Engineer: This site on a Vibrio chalcone isomerase domain-containing protein mixes hydrophobic side chains with exposed backbone, so a binder must cover greasy surface while satisfying polar groups. How does a nanobody manage both?

The target: MLSLTLSPASFASPVASLNPVASLNKVGAGQMDYLFWSIYKAEYYLDSDLDQATLTVEEKLSDDSTRALKIEYLRAIESKALIQATAEQWQQLGYPKSKIDQWVAPLKVIWPNVESGSTLTVKVTSQGASQFYFNNALIGQVQDAQFGQAFLSIWLSEETSEPQLRRQLLGLRK

The starting nanobody: EVQLVESGGGLVQAGGSLRLSCVASGISSSLDSVAWYRQPPGNERDWVATIKESYTNFADSVKGRFTVSRDNAKNTLYLQMNSLEPEDTATYYCWDFDKDIWGQGTLVTVSS

Co-folded model of the target and the binder:
């Protein structure tokens, strides 16, 4: 056993070189504020070679493509609060409690506490898997295709609690 | 200052088993939020498993073959690797993702 207790100088975070959205195209970006607090910036991405100006809203929402939502937090938030907020948004959208409980369960292992500058990215593949990246490091997955649809619907449903953010994420005119 | 040290790597034949340890040093340190990664020779790091408190999430390539256990009294997480395949050959790292601290890695070689 080697007694080396220090990482090599070249051992930068390996995730800095593996941007999970590098092969995707940005559709839009916005910021979430609550009262006077800036909470996070969000960016929506799609796996499409087509010019974003030519895509319809339905094409931007299609589950035939890989879709990603990258969130950069502007303040520290505990994982329990992130999970509670997510469950509340699912409830507001009308999902049944049994599904919400099922979808919350994997988040308890996957989601970290975040700080200002932390990123949490979900990549929903065309096969229906949801992959979560914390600061560009893959830290978990959910294989339930309904989860990915439901999770992205928090921002992208017409029934979202944040319709201005939805328009920004979809690259629509304000 | 918290440090993580992996151990238990070595040479094993295909079909064999190894148990890796991730030990946190420091009073009041905990291993509540840890991910295991592996780096095959000449390749980028791959995610293996995430452990938070009592919950676990595994990559598909290791699901059913790898398990995790915890000894809180020793500040140690264990990665039990069964039914090893040559594709499991890699340096294995543990990462405390709340503290953003990586271990130095332990080499596992699975021979055919």
């Amino acid at each position: 056993m080697l007694s080396l207790t220090l990482s090599p100088a070249s051992f930068a975070s390996p995730v800095a070189s593996l941007n999970p959205v590098a092969s995707l195209n940005k559709v839009g970006a916005g910021q979430m504020d609550y009262l006077f607090w800036s909470i996070y910036k969000a960016e929506y991405y799609l796996d499409s070679d087509l010019d974003q100006a030519t895509l319809t809203v339905e094409e931007k929402l299609s589950d035939d493509s890989t879709r990603a939502l990258k969130i950069e937090y502007l303040r520290a938030i505990e994982s329990k609060a992130l999970i509670q907020a997510t469950a509340e948004q699912w409830q507001q959208l009308g999902y049944p409690k049994s599904k919400i409980d099922q979808w919350v369960a994997p988040l308890k292992v996957i989601w970290p506490n975040v700080e200002s500058g932390s990123t949490l990215t979900v990549k929903v593949t065309s096969q229906g898997a949801s992959q979560f990246y914390f600061n560009n490091a893959l830290i978990g997955q959910v294989q339930d295709a309904q989860f990915g649809q439901a999770f992205l619907s928090i921002w992208l449903s017409e029934e979202t609690s944040e319709p201005q953010l939805r328009r920004q994420l979809l690259g629509l005119r304000k | 200052e918290v440090q993580l040290v992996e151990s238990g790597g070595g040479l094993v034949q295909a079909g064999g088993s190894l148990r890796l340890s991730c030990v946190a040093s420091g009073i009041s340190s905990s291993l509540d939020s840890v991910a295991w990664y592996r780096q095959p020779p000449g390749n980028e790091r791959d995610w293996v498993a995430t452990i938070k408190e009592s919950y676990t999430n595994f990559a598909d390539s290791v699901k059913g073959r790898f398990t995790v256990s915890r000894d809180n009294a020793k500040n140690t997480l264990y990665l039990q690797m069964n039914s090893l395949e040559p594709e499991d050959t890699a340096t294995y790292y543990c990462w405390d993702f709340d503290k953003d601290i990586w271990g130095q890695g332990t080499l596992v070689t699975v021979s055919s």

Analyst: Its framework residues Tyr37 and Trp47 meet the target strand around Leu138 and Ile139, CDR2 reaches the short helix at Val109, and CDR3 lies against Pro112 and Phe134. Numbering is sequential along each chain, not an antibody scheme. All structures and binding outcomes here are computed, and none is measured.

Engineer: Each round mutates the best nanobody so far, the reference. What does Thr56Asp in CDR2 do?

Analyst: It ranks far lower. Thr56 only grazes the target's Val109, yet with Asp no reliable complex is predicted. Charge beside a hydrophobic residue may be costly, though so faint a contact explains little.

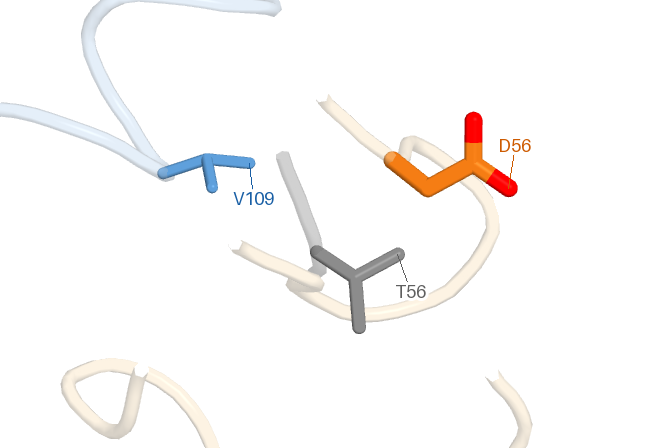
Thr56Asp beside the target's Val109, with the old side chain gray, the new one orange and target residues blue. Here and below, any dashes link polar atoms that lie close in one sampled model; the text follows the consensus of the predictions, so the two can differ.

Engineer: And Lys52Glu/Ala59Phe, both in CDR2?

Analyst: The pair ranks far lower, with no dependable pose. Lys52 packs on the target's Val109 and hydrogen-bonds to Ser79 and the Trp111 backbone, while Ala59 just brushes Gln141. Glu cannot donate those bonds, but the bulky Phe could also be responsible.

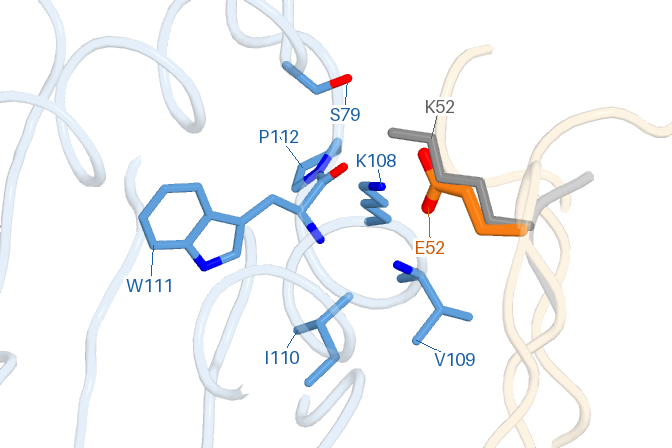
Lys52Glu laid onto the earlier pose, with target Ser79, Val109 and Trp111.

Engineer: What about Tyr55Glu/Asn57Thr, in the same loop?

Analyst: Far lower, and the placement becomes uncertain. Tyr55 covers the target's Lys108 and Val109; Asn57 packs on Val109 and Ile110 and bonds to the Gln141 backbone. Losing either the ring or the amide could matter.

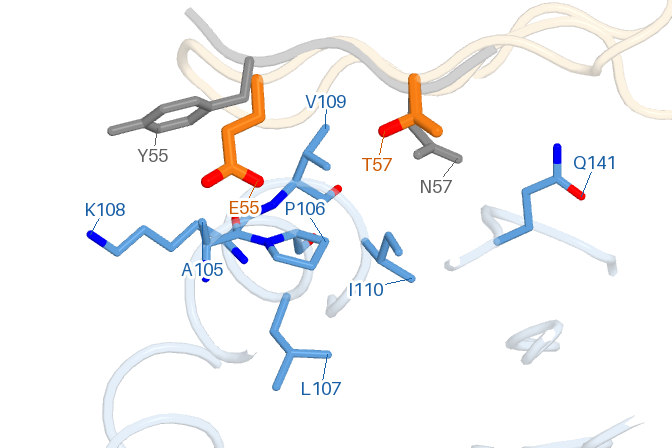
Tyr55Glu/Asn57Thr laid onto the earlier pose, near target Lys108, Val109, Ile110 and Gln141.

Engineer: How does Trp95Phe in CDR3 fare?

Analyst: This mutation ranks far lower. Trp95 rests on the target's Ala137 and Ile139, whereas Phe yields no trustworthy pose. Being aromatic is apparently not enough here.

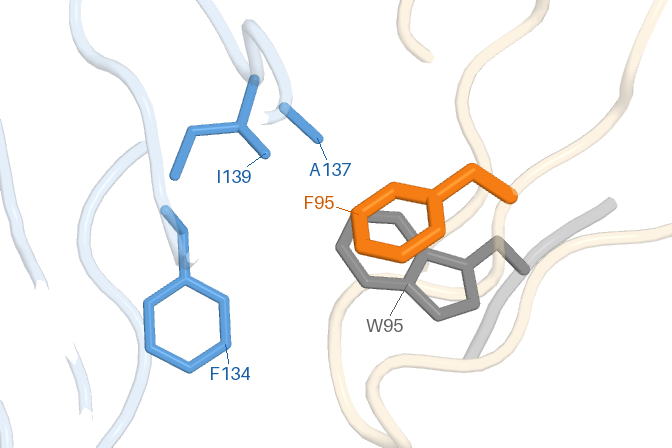
Trp95Phe with target Phe134, Ala137 and Ile139.

Engineer: And Phe58Thr in CDR2?

Analyst: It ranks about level, so the starting nanobody remains the reference. Phe58 bonds to the target's Gln141 through its own backbone, which suggests the ring is dispensable. Thr keeps only a light touch there, while the binder's Tyr37 gains packing on Leu138.

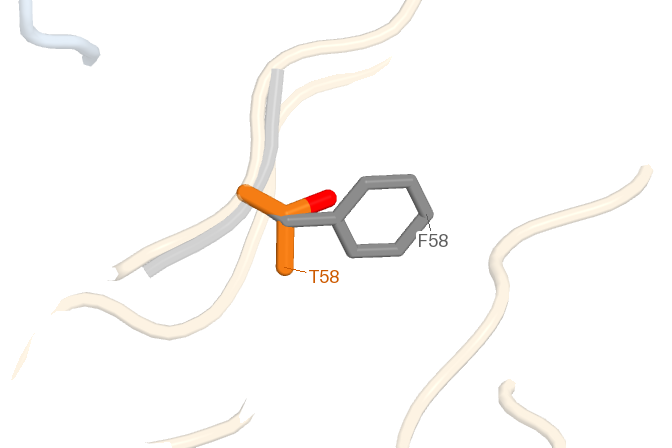
Phe58Thr, with no target residue near enough to draw.

Engineer: What comes of Ser29Tyr/Phe97Ile, in CDR1 and CDR3?

Analyst: The pair ranks far higher and becomes the reference. Ile97 keeps Phe's packing on the target's Pro112 and Phe134 and adds Ile139, and the binder's Arg45 gains a bond to the Pro14 backbone. Position 29 has no steady contact either way. A branched side chain plausibly fits this hydrophobic patch better, although neither mutation is tested alone.

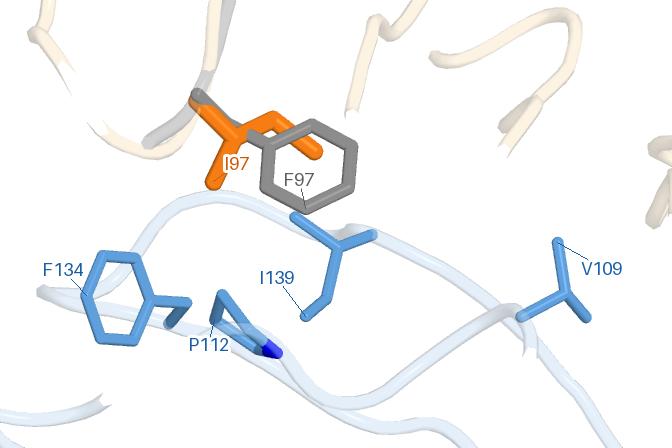
Phe97Ile with target Pro112, Phe134 and Ile139.

Engineer: Then Asp98Gln in CDR3?

Analyst: It ranks higher and is kept. Asp hardly reaches the target's Pro112 and Asn113; Gln packs on both and bonds to the Asn113 backbone. Its extra length and neutral amide probably suit that loop, even though the binder's Arg45 loses its bond to Pro14.

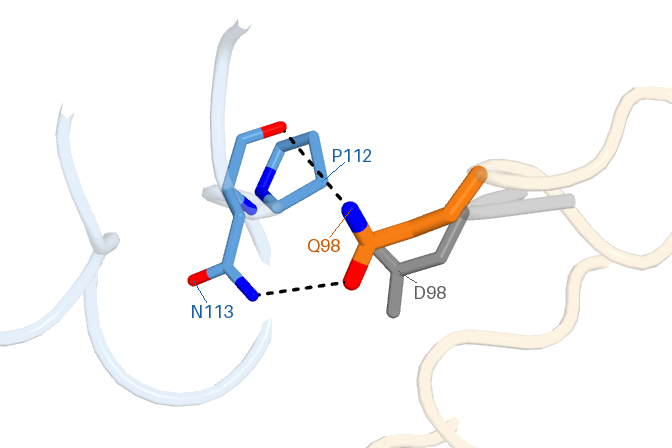
Asp98Gln with target Pro112 and Asn113.

Engineer: What does Lys52Phe do?

Analyst: It ranks far lower. Phe still packs on the target's Val109, but the bonds to Ser79 and the Trp111 backbone vanish and the pose shifts. This region seems to need a hydrogen-bond donor.

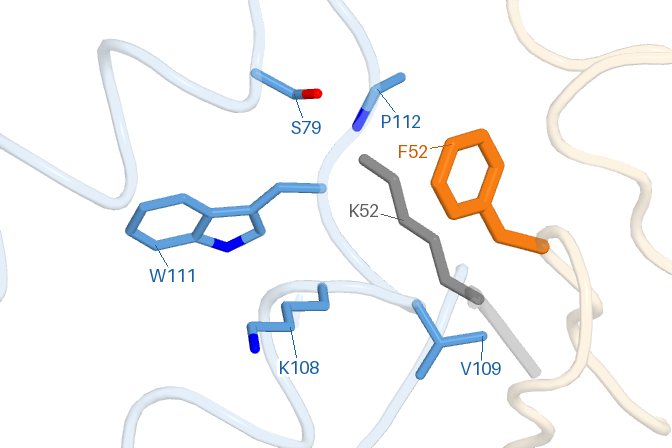
Lys52Phe with target Ser79, Val109 and Trp111.

Engineer: And Lys52Phe/Tyr55Leu?

Analyst: That also ranks far below the reference, with no settled pose. Besides removing the lysine's donor, it takes away the ring covering the target's Lys108 and Val109. Since Lys52Phe is damaging alone, Leu's share is unclear.

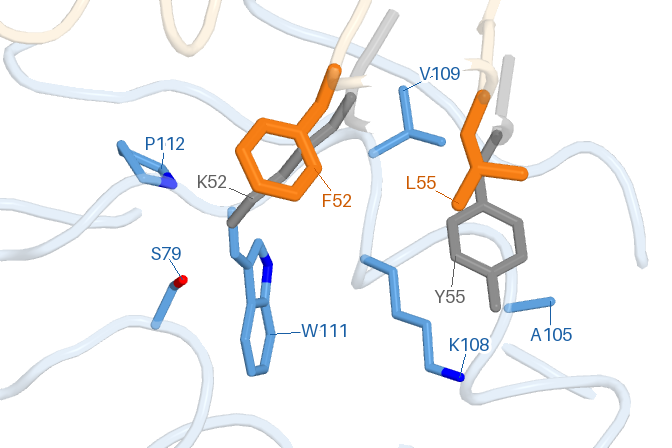
Lys52Phe/Tyr55Leu near target Ser79, Lys108, Val109 and Trp111.

Engineer: How about Thr56Gln/Trp95Thr?

Analyst: It ranks lower. Gln56 skims the target's Val109 as Thr did, but Thr95 gives up the packing on Ala137 and Ile139, and the binder's Trp102 loses contact with Val15. Lost hydrophobic cover is the likely cost. The contacts don't explain why this setback is milder than with Trp95Phe.

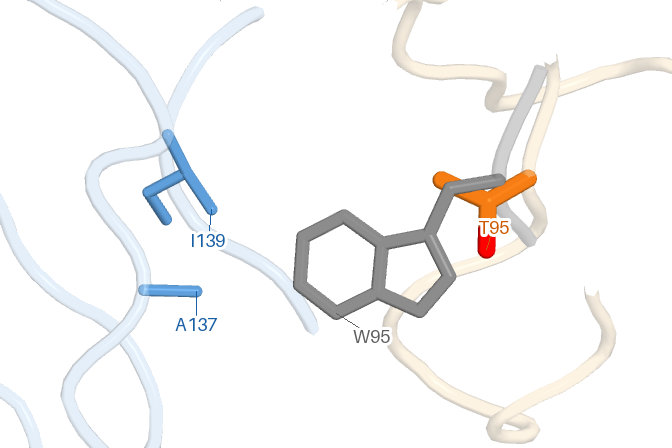
Trp95Thr with target Ala137 and Ile139.

Engineer: What happens with Ser33Arg/Val34Met/Lys52Phe/Phe58Tyr, across CDR1 and CDR2?

Analyst: The set ranks higher, and all four carry forward. Ser33 has no steady contact, but Arg bonds to the backbone of the target's Lys108, Val109 and Trp111 and packs on Trp111 and Pro112. Phe52 keeps only the Val109 packing, Tyr58 retains the backbone bond to Gln141, and position 34 stays off the interface.

Engineer: Why would Phe52 be tolerated now?

Analyst: Probably because Arg33 takes over as donor, and its guanidinium can serve several carbonyls at a helix end. That is an inference, since Ser33Arg is not isolated.

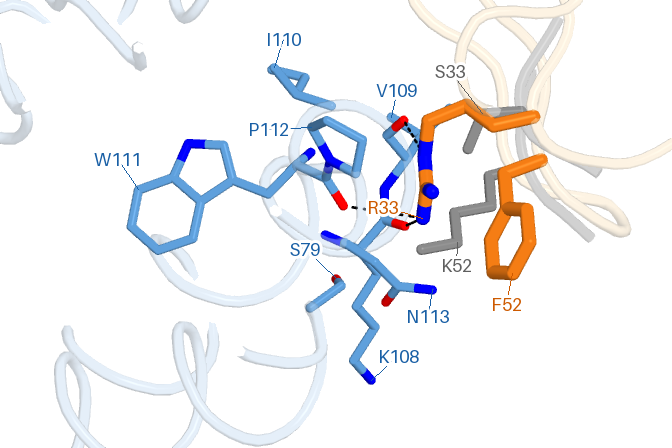
Ser33Arg and Lys52Phe with target Lys108, Val109, Trp111 and Pro112.

Engineer: And Ala59Asp/Ile97Leu?

Analyst: This pair ranks far lower, without a credible pose. Ile97 fits against the target's Pro112, Phe134 and Ile139, and Leu branches differently. Asp also brings charge where Ala59 lightly meets Gln141. Either could be the cause.

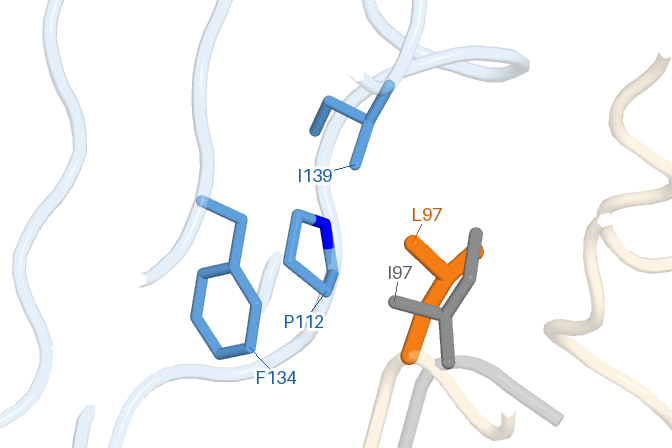
Ile97Leu with target Pro112, Phe134 and Ile139.

Engineer: What about Ile51Val/Phe52Arg/Asn57Ile/Ile97Ser?

Analyst: Far lower, with no reliable complex. Ile57 cannot make Asn's side-chain hydrogen bonds near the target's Gln141, Ser97 is small and polar for its hydrophobic patch, and Arg52 puts charge near the binder's Arg33 where Phe covered Val109. Ile51 only grazes Val109. The effects cannot be separated.

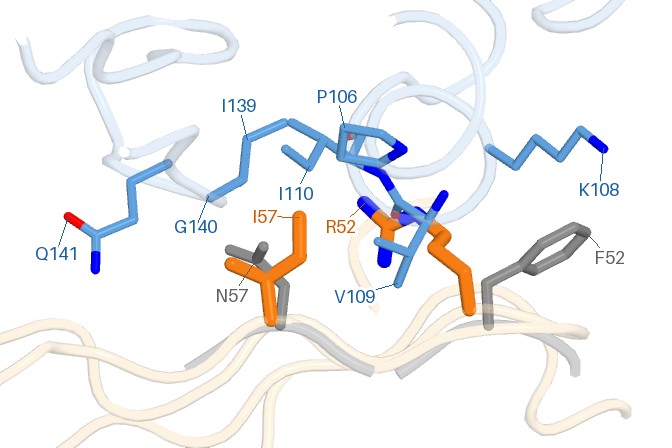
Phe52Arg and Asn57Ile laid onto the earlier pose, near target Val109, Ile110 and Gln141.

Engineer: How does Ile101Tyr in CDR3 do?

Analyst: It ranks far lower. The pose shifts, although neither residue touches the target steadily, so the contacts offer no explanation.

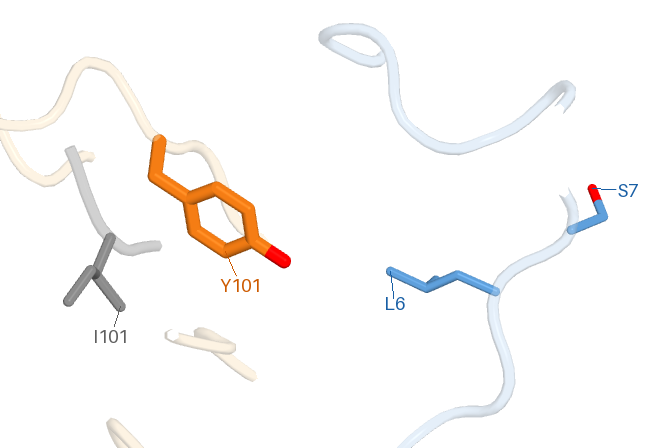
Ile101Tyr with target Leu6 and Ser7.

Engineer: And Arg33Leu/Thr56Tyr/Trp95Leu/Gln98Val?

Analyst: The combination ranks far lower and has no convincing pose. Leu33 and Val98 lack side-chain donors for the target backbone around Trp111 and Asn113, Leu95 offers less cover for Ala137 and Ile139, and Tyr56 adds bulk near Val109. Any of these may contribute.

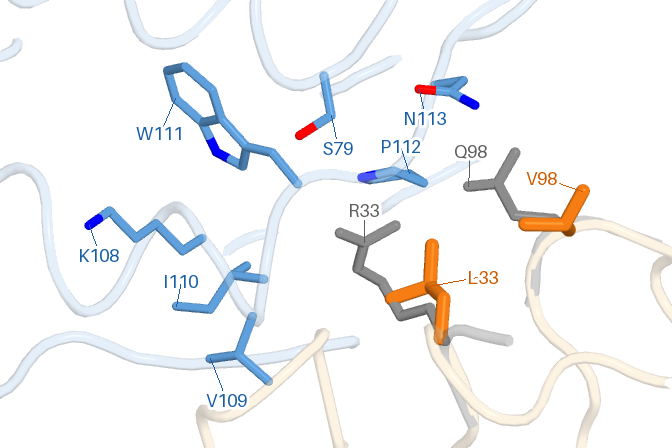
Arg33Leu and Gln98Val laid onto the earlier pose, near target Lys108, Val109, Trp111 and Asn113.

Engineer: What does Arg33Pro/Asn57Arg give?

Analyst: A design that ranks far lower. Pro33 makes none of the arginine's contacts. Position 57 leaves the target's Ile110 and Gln141, and its Arg forms a salt bridge with Glu88 in a different pose. That bridge apparently cannot make up for the lost backbone bonds.

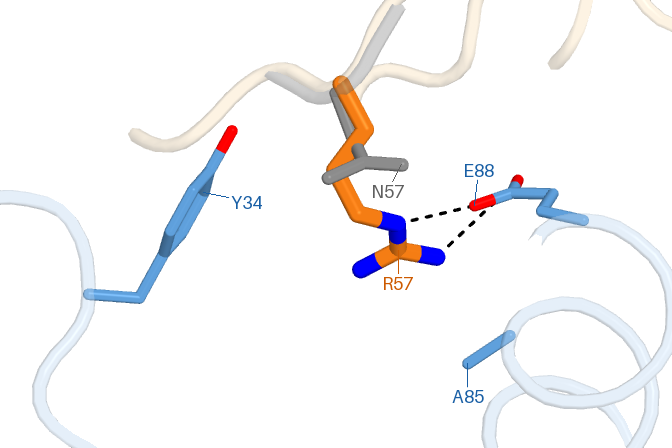
Asn57Arg with the old binder laid onto the new pose, near target Tyr34, Ala85 and Glu88.

Engineer: Which design is best overall?

Analyst: The one carrying Ser29Tyr/Ser33Arg/Val34Met/Lys52Phe/Phe58Tyr/Phe97Ile/Asp98Gln. It ranks far higher than the start, with a confidently predicted interface.

Its sequence: EVQLVESGGGLVQAGGSLRLSCVASGISYSLDRMAWYRQPPGNERDWVATIFESYTNYADSVKGRFTVSRDNAKNTLYLQMNSLEPEDTATYYCWDIQKDIWGQGTLVTVSS

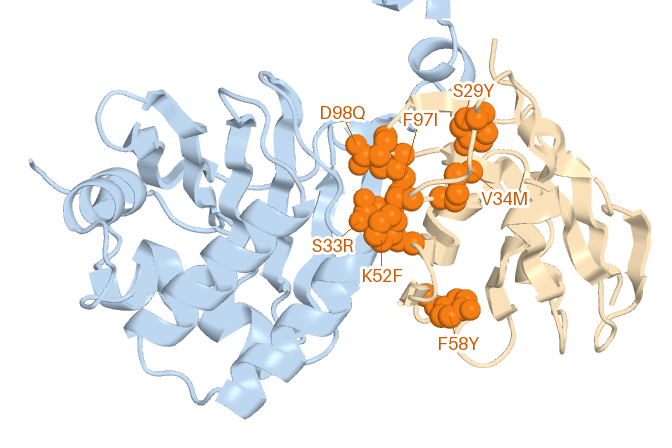
The whole final complex, target pale blue and binder pale orange, with side chains that differ from the start as orange spheres.

Engineer: So what does this target want from a binder?

Analyst: The predictions favor donors aimed at its backbone: the binder's Arg33 at the helix end, Gln98 at Asn113 and Asn57 at Gln141. They favor hydrophobic cover alongside, with Ile97 on Pro112, Phe134 and Ile139, Trp95 on Ala137 and Ile139, and Tyr55 and Phe52 on Val109. The binder's Tyr37, Trp47, Thr50 and Asp60 line the target strand and adjoining loop, and Arg45 rests on Phe11 and Pro14, though none of these is varied. Position 58 accepts several side chains.

The predictions disfavor removing Lys52 without another donor nearby, replacing Trp95, and putting Tyr at 101. New acidic residues in CDR2 also fare poorly, though only Thr56Asp is tested alone.